The target is a bacterial GNAT family N-acetyltransferase.

Target sequence: MEKVDLVFDPDNAKAAEYVRDRLSSFNAARTGDEGFYPCNIFLKGEKRETLGGLLGYVWGGWLFVAILWVDEALRGQGHATRLMEAAEDYARQRRCHSAYLDTHSWQARPFYEKRGYELFATLDGFPGEHKKFFLKKKLT

Starting minibinder: MSEEEEEEEFEAIKRFFQEELDELAEKMSKAKNPEDWMALLAEYAEILEYFERFERNKGDPEAWRAVFEEFLKR

Every structure and binding outcome here is computed rather than measured.

Do the binder substitutions E35K and D36E improve binding to the target?

Prediction: No, they make binding worse. The binder's E35 hydrogen-bonds to target N27, while K35 lies against target R20 and L23 without that bond. The move to E36 takes a negative charge away from target D21 but leaves no lasting contact. The missing bond and a lysine beside an arginine may outweigh that relief.

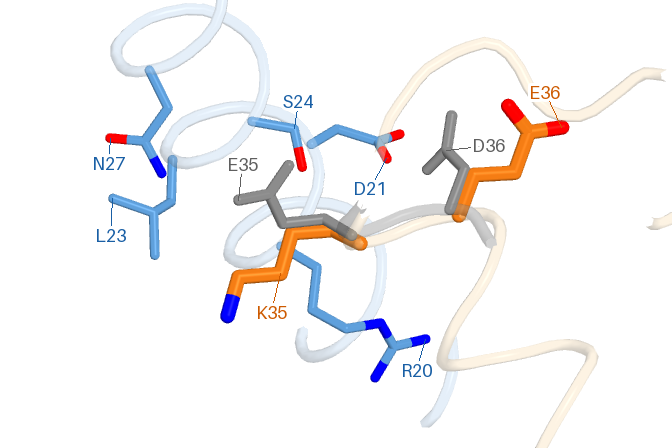
E35K and D36E near target R20, D21 and N27, with old side chains in gray, new ones in orange and target residues in blue. The close-ups each come from a single predicted structure, whose polar contacts are dashed; the text goes by what most predictions agree on, which may be fewer bonds.

Is the Q18N, N33S design worse at binding the target than the running best?

Prediction: No, it is about equivalent. In the binder's first helix, Q18 only grazes the target, whereas N18 meets target E49 and hydrogen-bonds to the T50 backbone. In the binder's loop, serine preserves asparagine's bond to target S24. These conservative swaps bring no clear gain, so the starting design remains the running best.

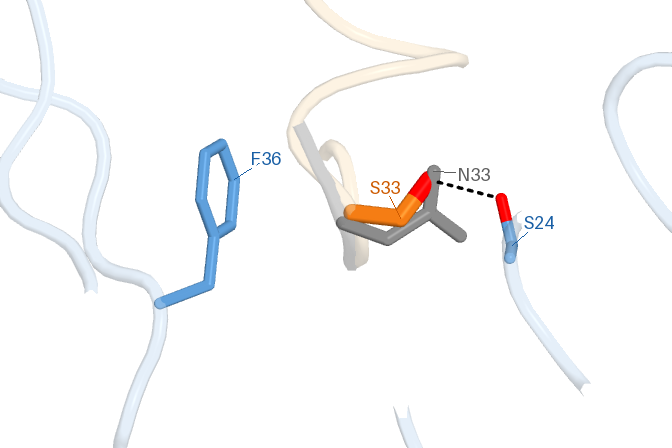
N33S beside target S24 and F36.

Which direction does affinity move with L41Y, L48E and E52N?

Prediction: Downward. All three sit in the binder's second helix. Y41 keeps leucine's contacts with target A66 and I67 but loses target L55. Binder L48 and E52 both rest against target W69, with E52 also hydrogen-bonding to it, and neither replacement holds on. Uncovering that large ring is a plausible cost.

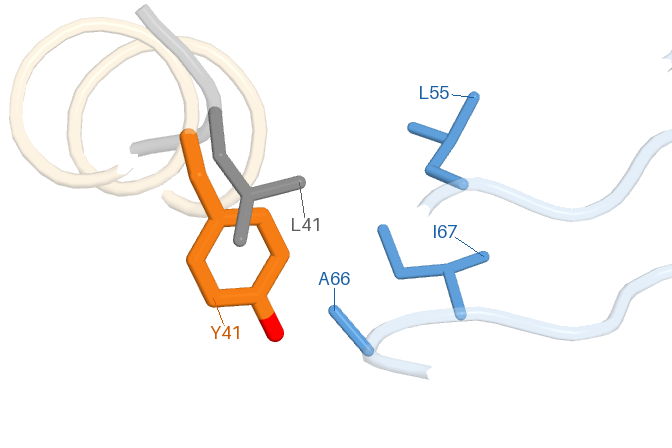
L41Y among target L55, A66 and I67.

Do N33S and W37Y improve binding?

Prediction: Yes. Like the tryptophan before it, binder Y37 nestles against target F36, P38, G56 and Y57. It gives up target L55 and A66 but adds hydrogen bonds to N40 and the G56 backbone, suggesting that this site suits a ring with a polar tip. Binder S33 keeps the bond to target S24, and binder E35 now bonds there too. Both substitutions enter the running best.

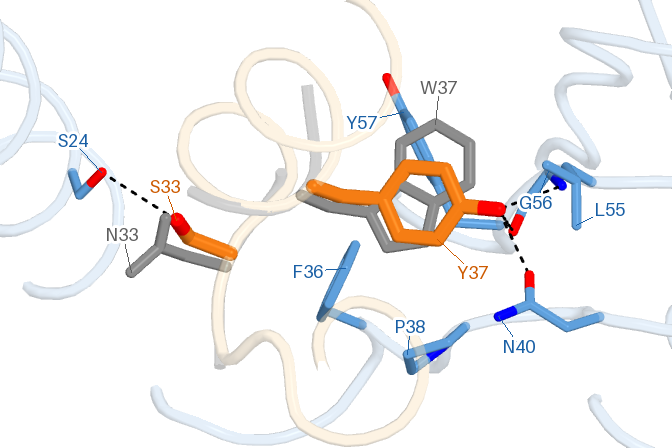
W37Y and N33S with target S24, F36, N40, G56 and Y57.

Is the design with D22E, P34L, Y44S and A45V a worse binder than the running best?

Prediction: Yes, far worse. In the running best, D22 forms a salt bridge with target K44, P34 sits against target F36, Y57 and W59, Y44 leans on target L55, and A45 brushes target I67. The new design cannot be placed reliably on the target, so its contacts are unknown and no single substitution can be blamed.

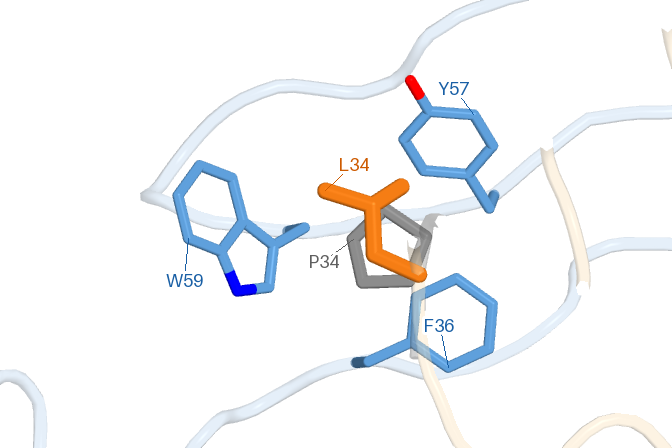
P34L with target F36, Y57 and W59.

Which way does affinity go with P34K and Y37W?

Prediction: Downward. Binder K34 touches the same aromatic cluster as proline did, though it brings a charge to a greasy surface. Restoring W37 removes the hydrogen bonds to target N40 and G56, and binder M38 loses contact with target Y57. This fits a preference for tyrosine at 37, but the lysine may contribute too.

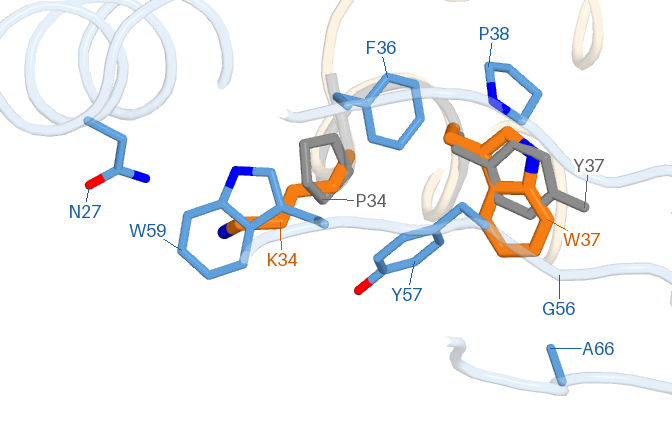
Y37W and P34K with target F36, P38, G56, Y57 and W59.

Does combining Q18H, L48V and F51Y improve binding?

Prediction: No, it makes binding worse. Binder H18 only skims target T50, and neither ring at position 51 finds a stable contact. The clearest difference is at target W69: the shorter V48 no longer reaches it, and binder E52 stops packing against it as well. Leucine's extra length may matter here.

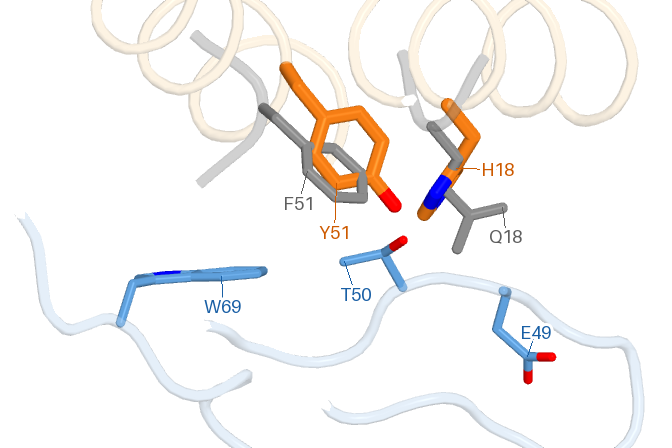
Q18H and F51Y with target E49, T50 and W69.

Does the Y44I, E55H design bind less well than the running best?

Prediction: Yes, by a wide margin. Binder I44 still touches target L55, as the tyrosine did. Replacing the binder's E55 with histidine removes a negative charge near target D71, and binder L48 gains contact with target I67. These changes look harmless or even helpful, so the contacts do not explain the drop.

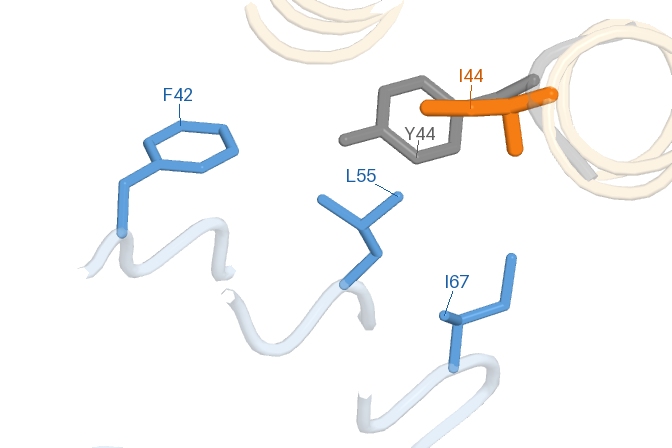
Y44I near target F42, L55 and I67.

Where does affinity move with A25R and K32S?

Prediction: Sharply downward. The binder's small A25 sits against target F42. Arginine keeps that contact and extends to target T50, while loop position 32 stays marginal. Meanwhile, binder D22 loses its links to target K44 and T50, and binder L48 leaves target W69. The bulky arginine may be nudging its neighbors out of place.

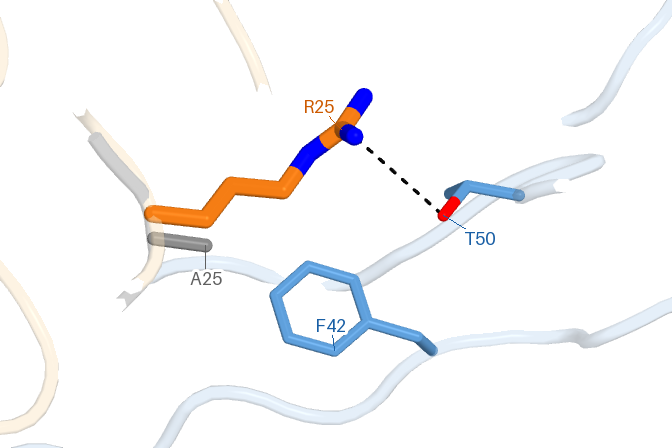
A25R beside target F42 and T50.

Do S33Y, P34W, D36E and E52M improve binding?

Prediction: No, they weaken it. Binder Y33 touches target S24 without serine's hydrogen bond, W34 keeps proline's aromatic partners, and E36 has no steady partner. Binder M52 stays against target W69 but loses glutamate's hydrogen bond to it and its salt bridge with target R75. Greasy contact seems a poor replacement for these polar links.

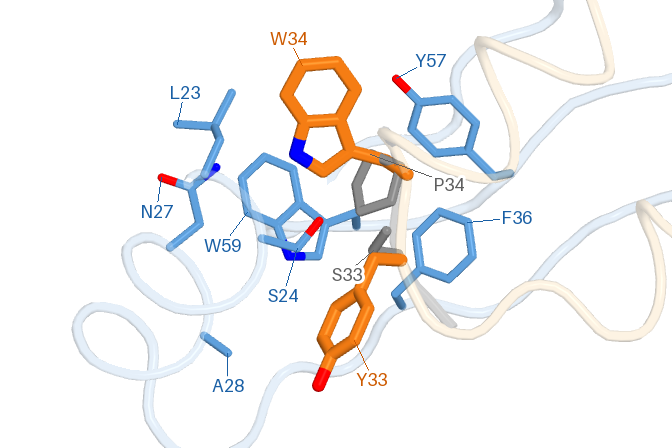
P34W and S33Y with target S24, F36, Y57 and W59.

Is the design with S33L, P34V, L41W and E52L worse at binding than the running best?

Prediction: Yes, much worse. No trustworthy arrangement of the complex emerges, leaving only the old contacts to reason from. Leucine side chains cannot reproduce the bonds from binder S33 to target S24, or from binder E52 to target W69 and R75. Valine also replaces the rigid proline, and tryptophan may be too large beside target A66 and I67.

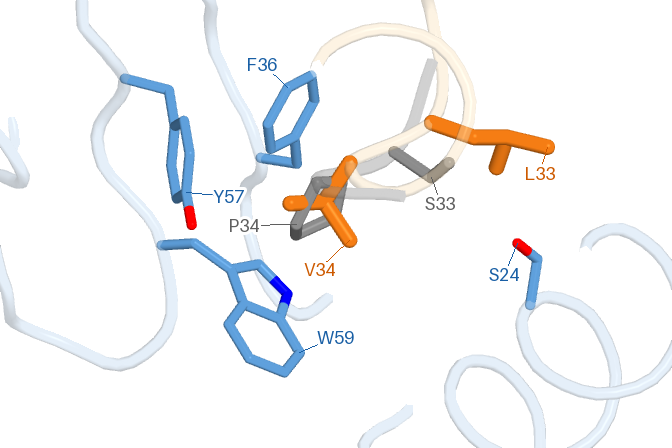
P34V and S33L with target S24, F36, Y57 and W59.

Which direction does affinity take with D36N and L48V?

Prediction: Downward. Binder N36 removes the like-charge pairing with target D21 but makes only glancing contact. V48 again falls short of target W69, and binder E52 again loses its packing there. Binder D22 also drops its hydrogen bond to target T50. The repeat strengthens the case for L48, although it is never changed alone.

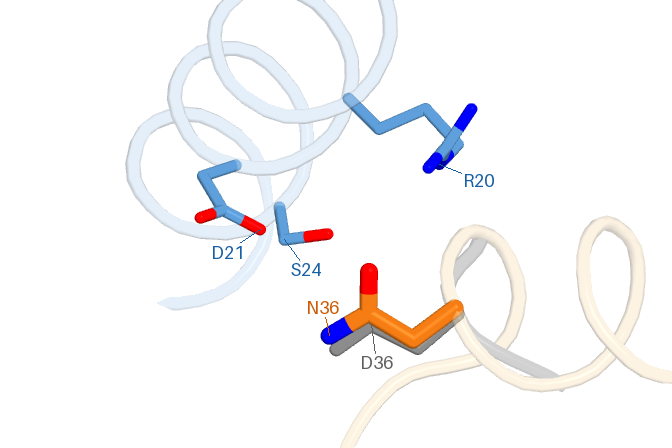
D36N near target R20, D21 and S24.

Do D22H, K32L and E35K improve binding to the target?

Prediction: No, they make it far worse. The binder's placement is too uncertain to read new contacts. Its K32 had only brushed target F36, but both acids had clear partners: D22 paired with target K44, and E35 hydrogen-bonded to target S24 and N27. Losing acids near the target's positive K44 and R20 could undermine two separate patches.

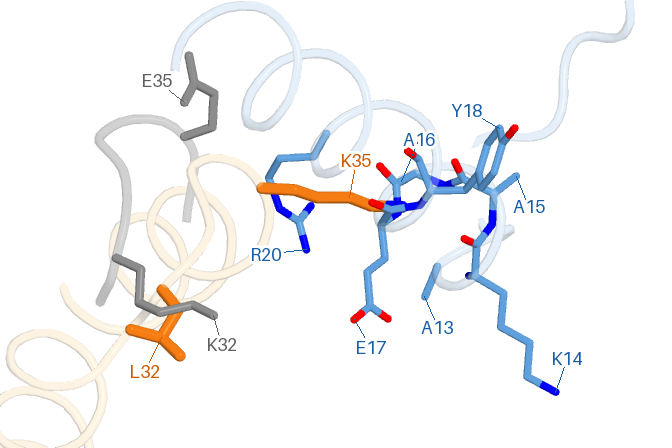
E35K and K32L, overlaid on the running best's pose, with target E17, Y18 and R20.

Is the design with K14L, E20K, K32R and F51Y a worse binder than the running best?

Prediction: No, it is better. Binder positions 14 and 20 make no stable contact before or after, and 32 remains peripheral. Y51 now reaches target W69, which it did not do alongside Q18H and L48V, so its fit may depend on L48. Binder Q18 also settles against target E49 and T50, bonding to the latter's backbone as binder D22 loses its own bond to T50. The credit cannot be divided, and all four substitutions carry forward.

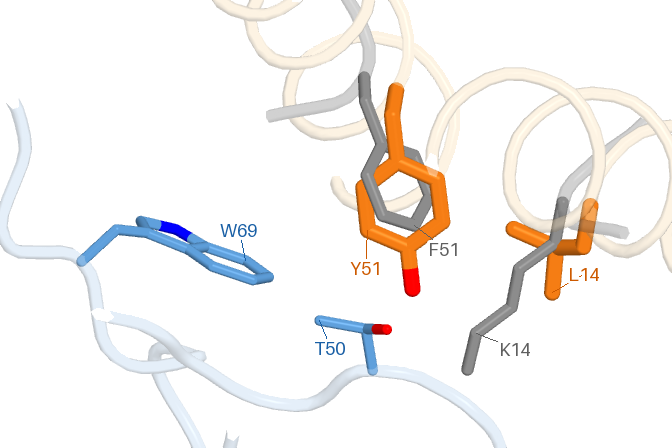
F51Y and K14L with target T50 and W69.

Which way does affinity move with Q18N, L41A and E55L?

Prediction: Upward. The binder's E55 sat near the like-charged target D71, whereas leucine there rests on target W69, plausibly trading repulsion for hydrophobic contact. Binder N18 keeps the backbone bond to target T50, while A41 gives up most of leucine's packing. Elsewhere, binder Y37 reaches target L55, and a salt bridge forms between binder E11 and target K47 as one between binder R56 and target E72 disappears. All three substitutions join the running best.

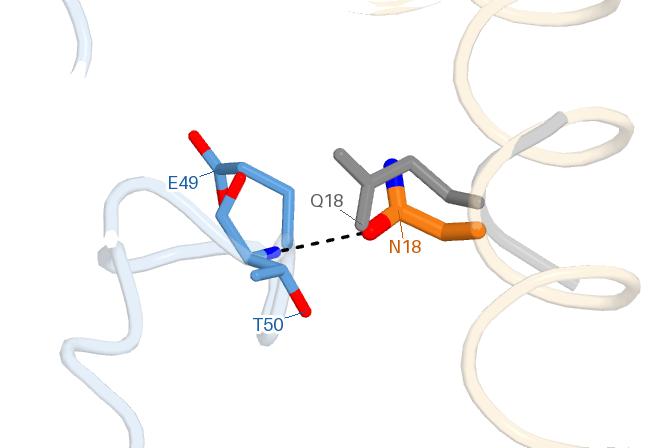
Q18N beside target E49 and T50.

Do N18S and A39W improve binding?

Prediction: No, they are roughly neutral. Binder S18 loses the hydrogen bond to target T50, and W39 lies against target R20 just as alanine did. Either both changes matter little or their effects cancel. Neither is kept.

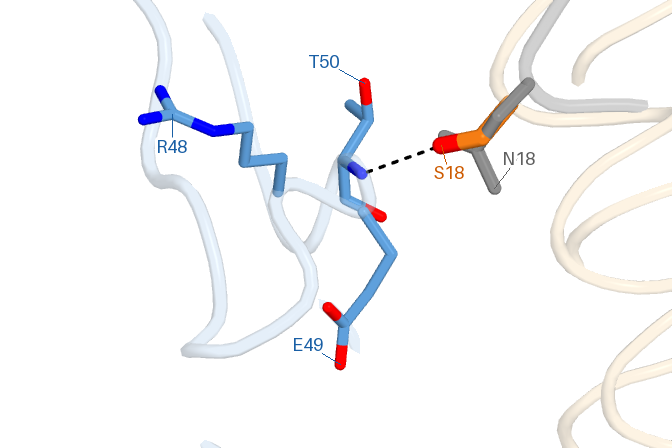
N18S near target R48, E49 and T50.

The best design overall carries K14L, Q18N, E20K, K32R, N33S, W37Y, L41A, F51Y and E55L. It is predicted to bind far better than the start, with a confidently modelled interface.

Final sequence: MSEEEEEEEFEAILRFFNEKLDELAEKMSKARSPEDYMALAAEYAEILEYYERFLRNKGDPEAWRAVFEEFLKR

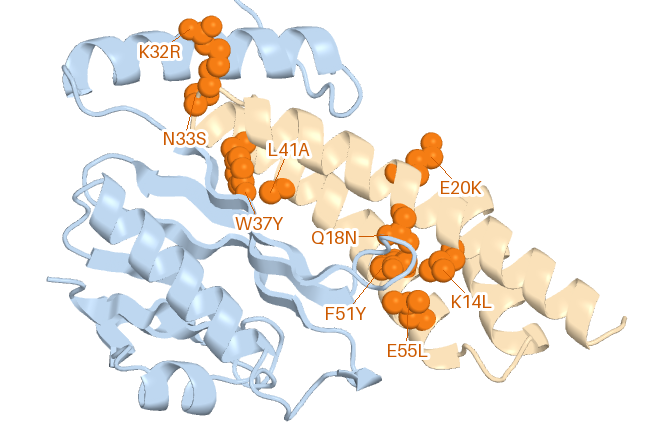
The final complex, with the target in pale blue, the binder in pale orange and side chains that differ from the start as orange spheres.

So what does this target want? Since substitutions always came in groups, the lessons are inferences. The predictions favor tyrosine at binder position 37, where it can both pack and hydrogen-bond to target N40 and G56, and proline at 34 against target F36, Y57 and W59. They also favor surrounding target W69 with leucines at 48 and 55, tyrosine at 51, and a glutamate at 52 that also pairs with target R75. Binder M28, M38 and Y44 supply further packing on the target's strands.

Around those patches, the favored designs keep well-matched polar groups: binder D22 for target K44, and binder S33 and E35 for target S24, with E35 also reaching N27. Alanine suffices at binder positions 25 and 41. The predictions argue against large side chains at those two sites, a shorter or charged residue at 48, lysine at 35, and greasy replacements for the hydrogen-bonding residues at 33 and 52.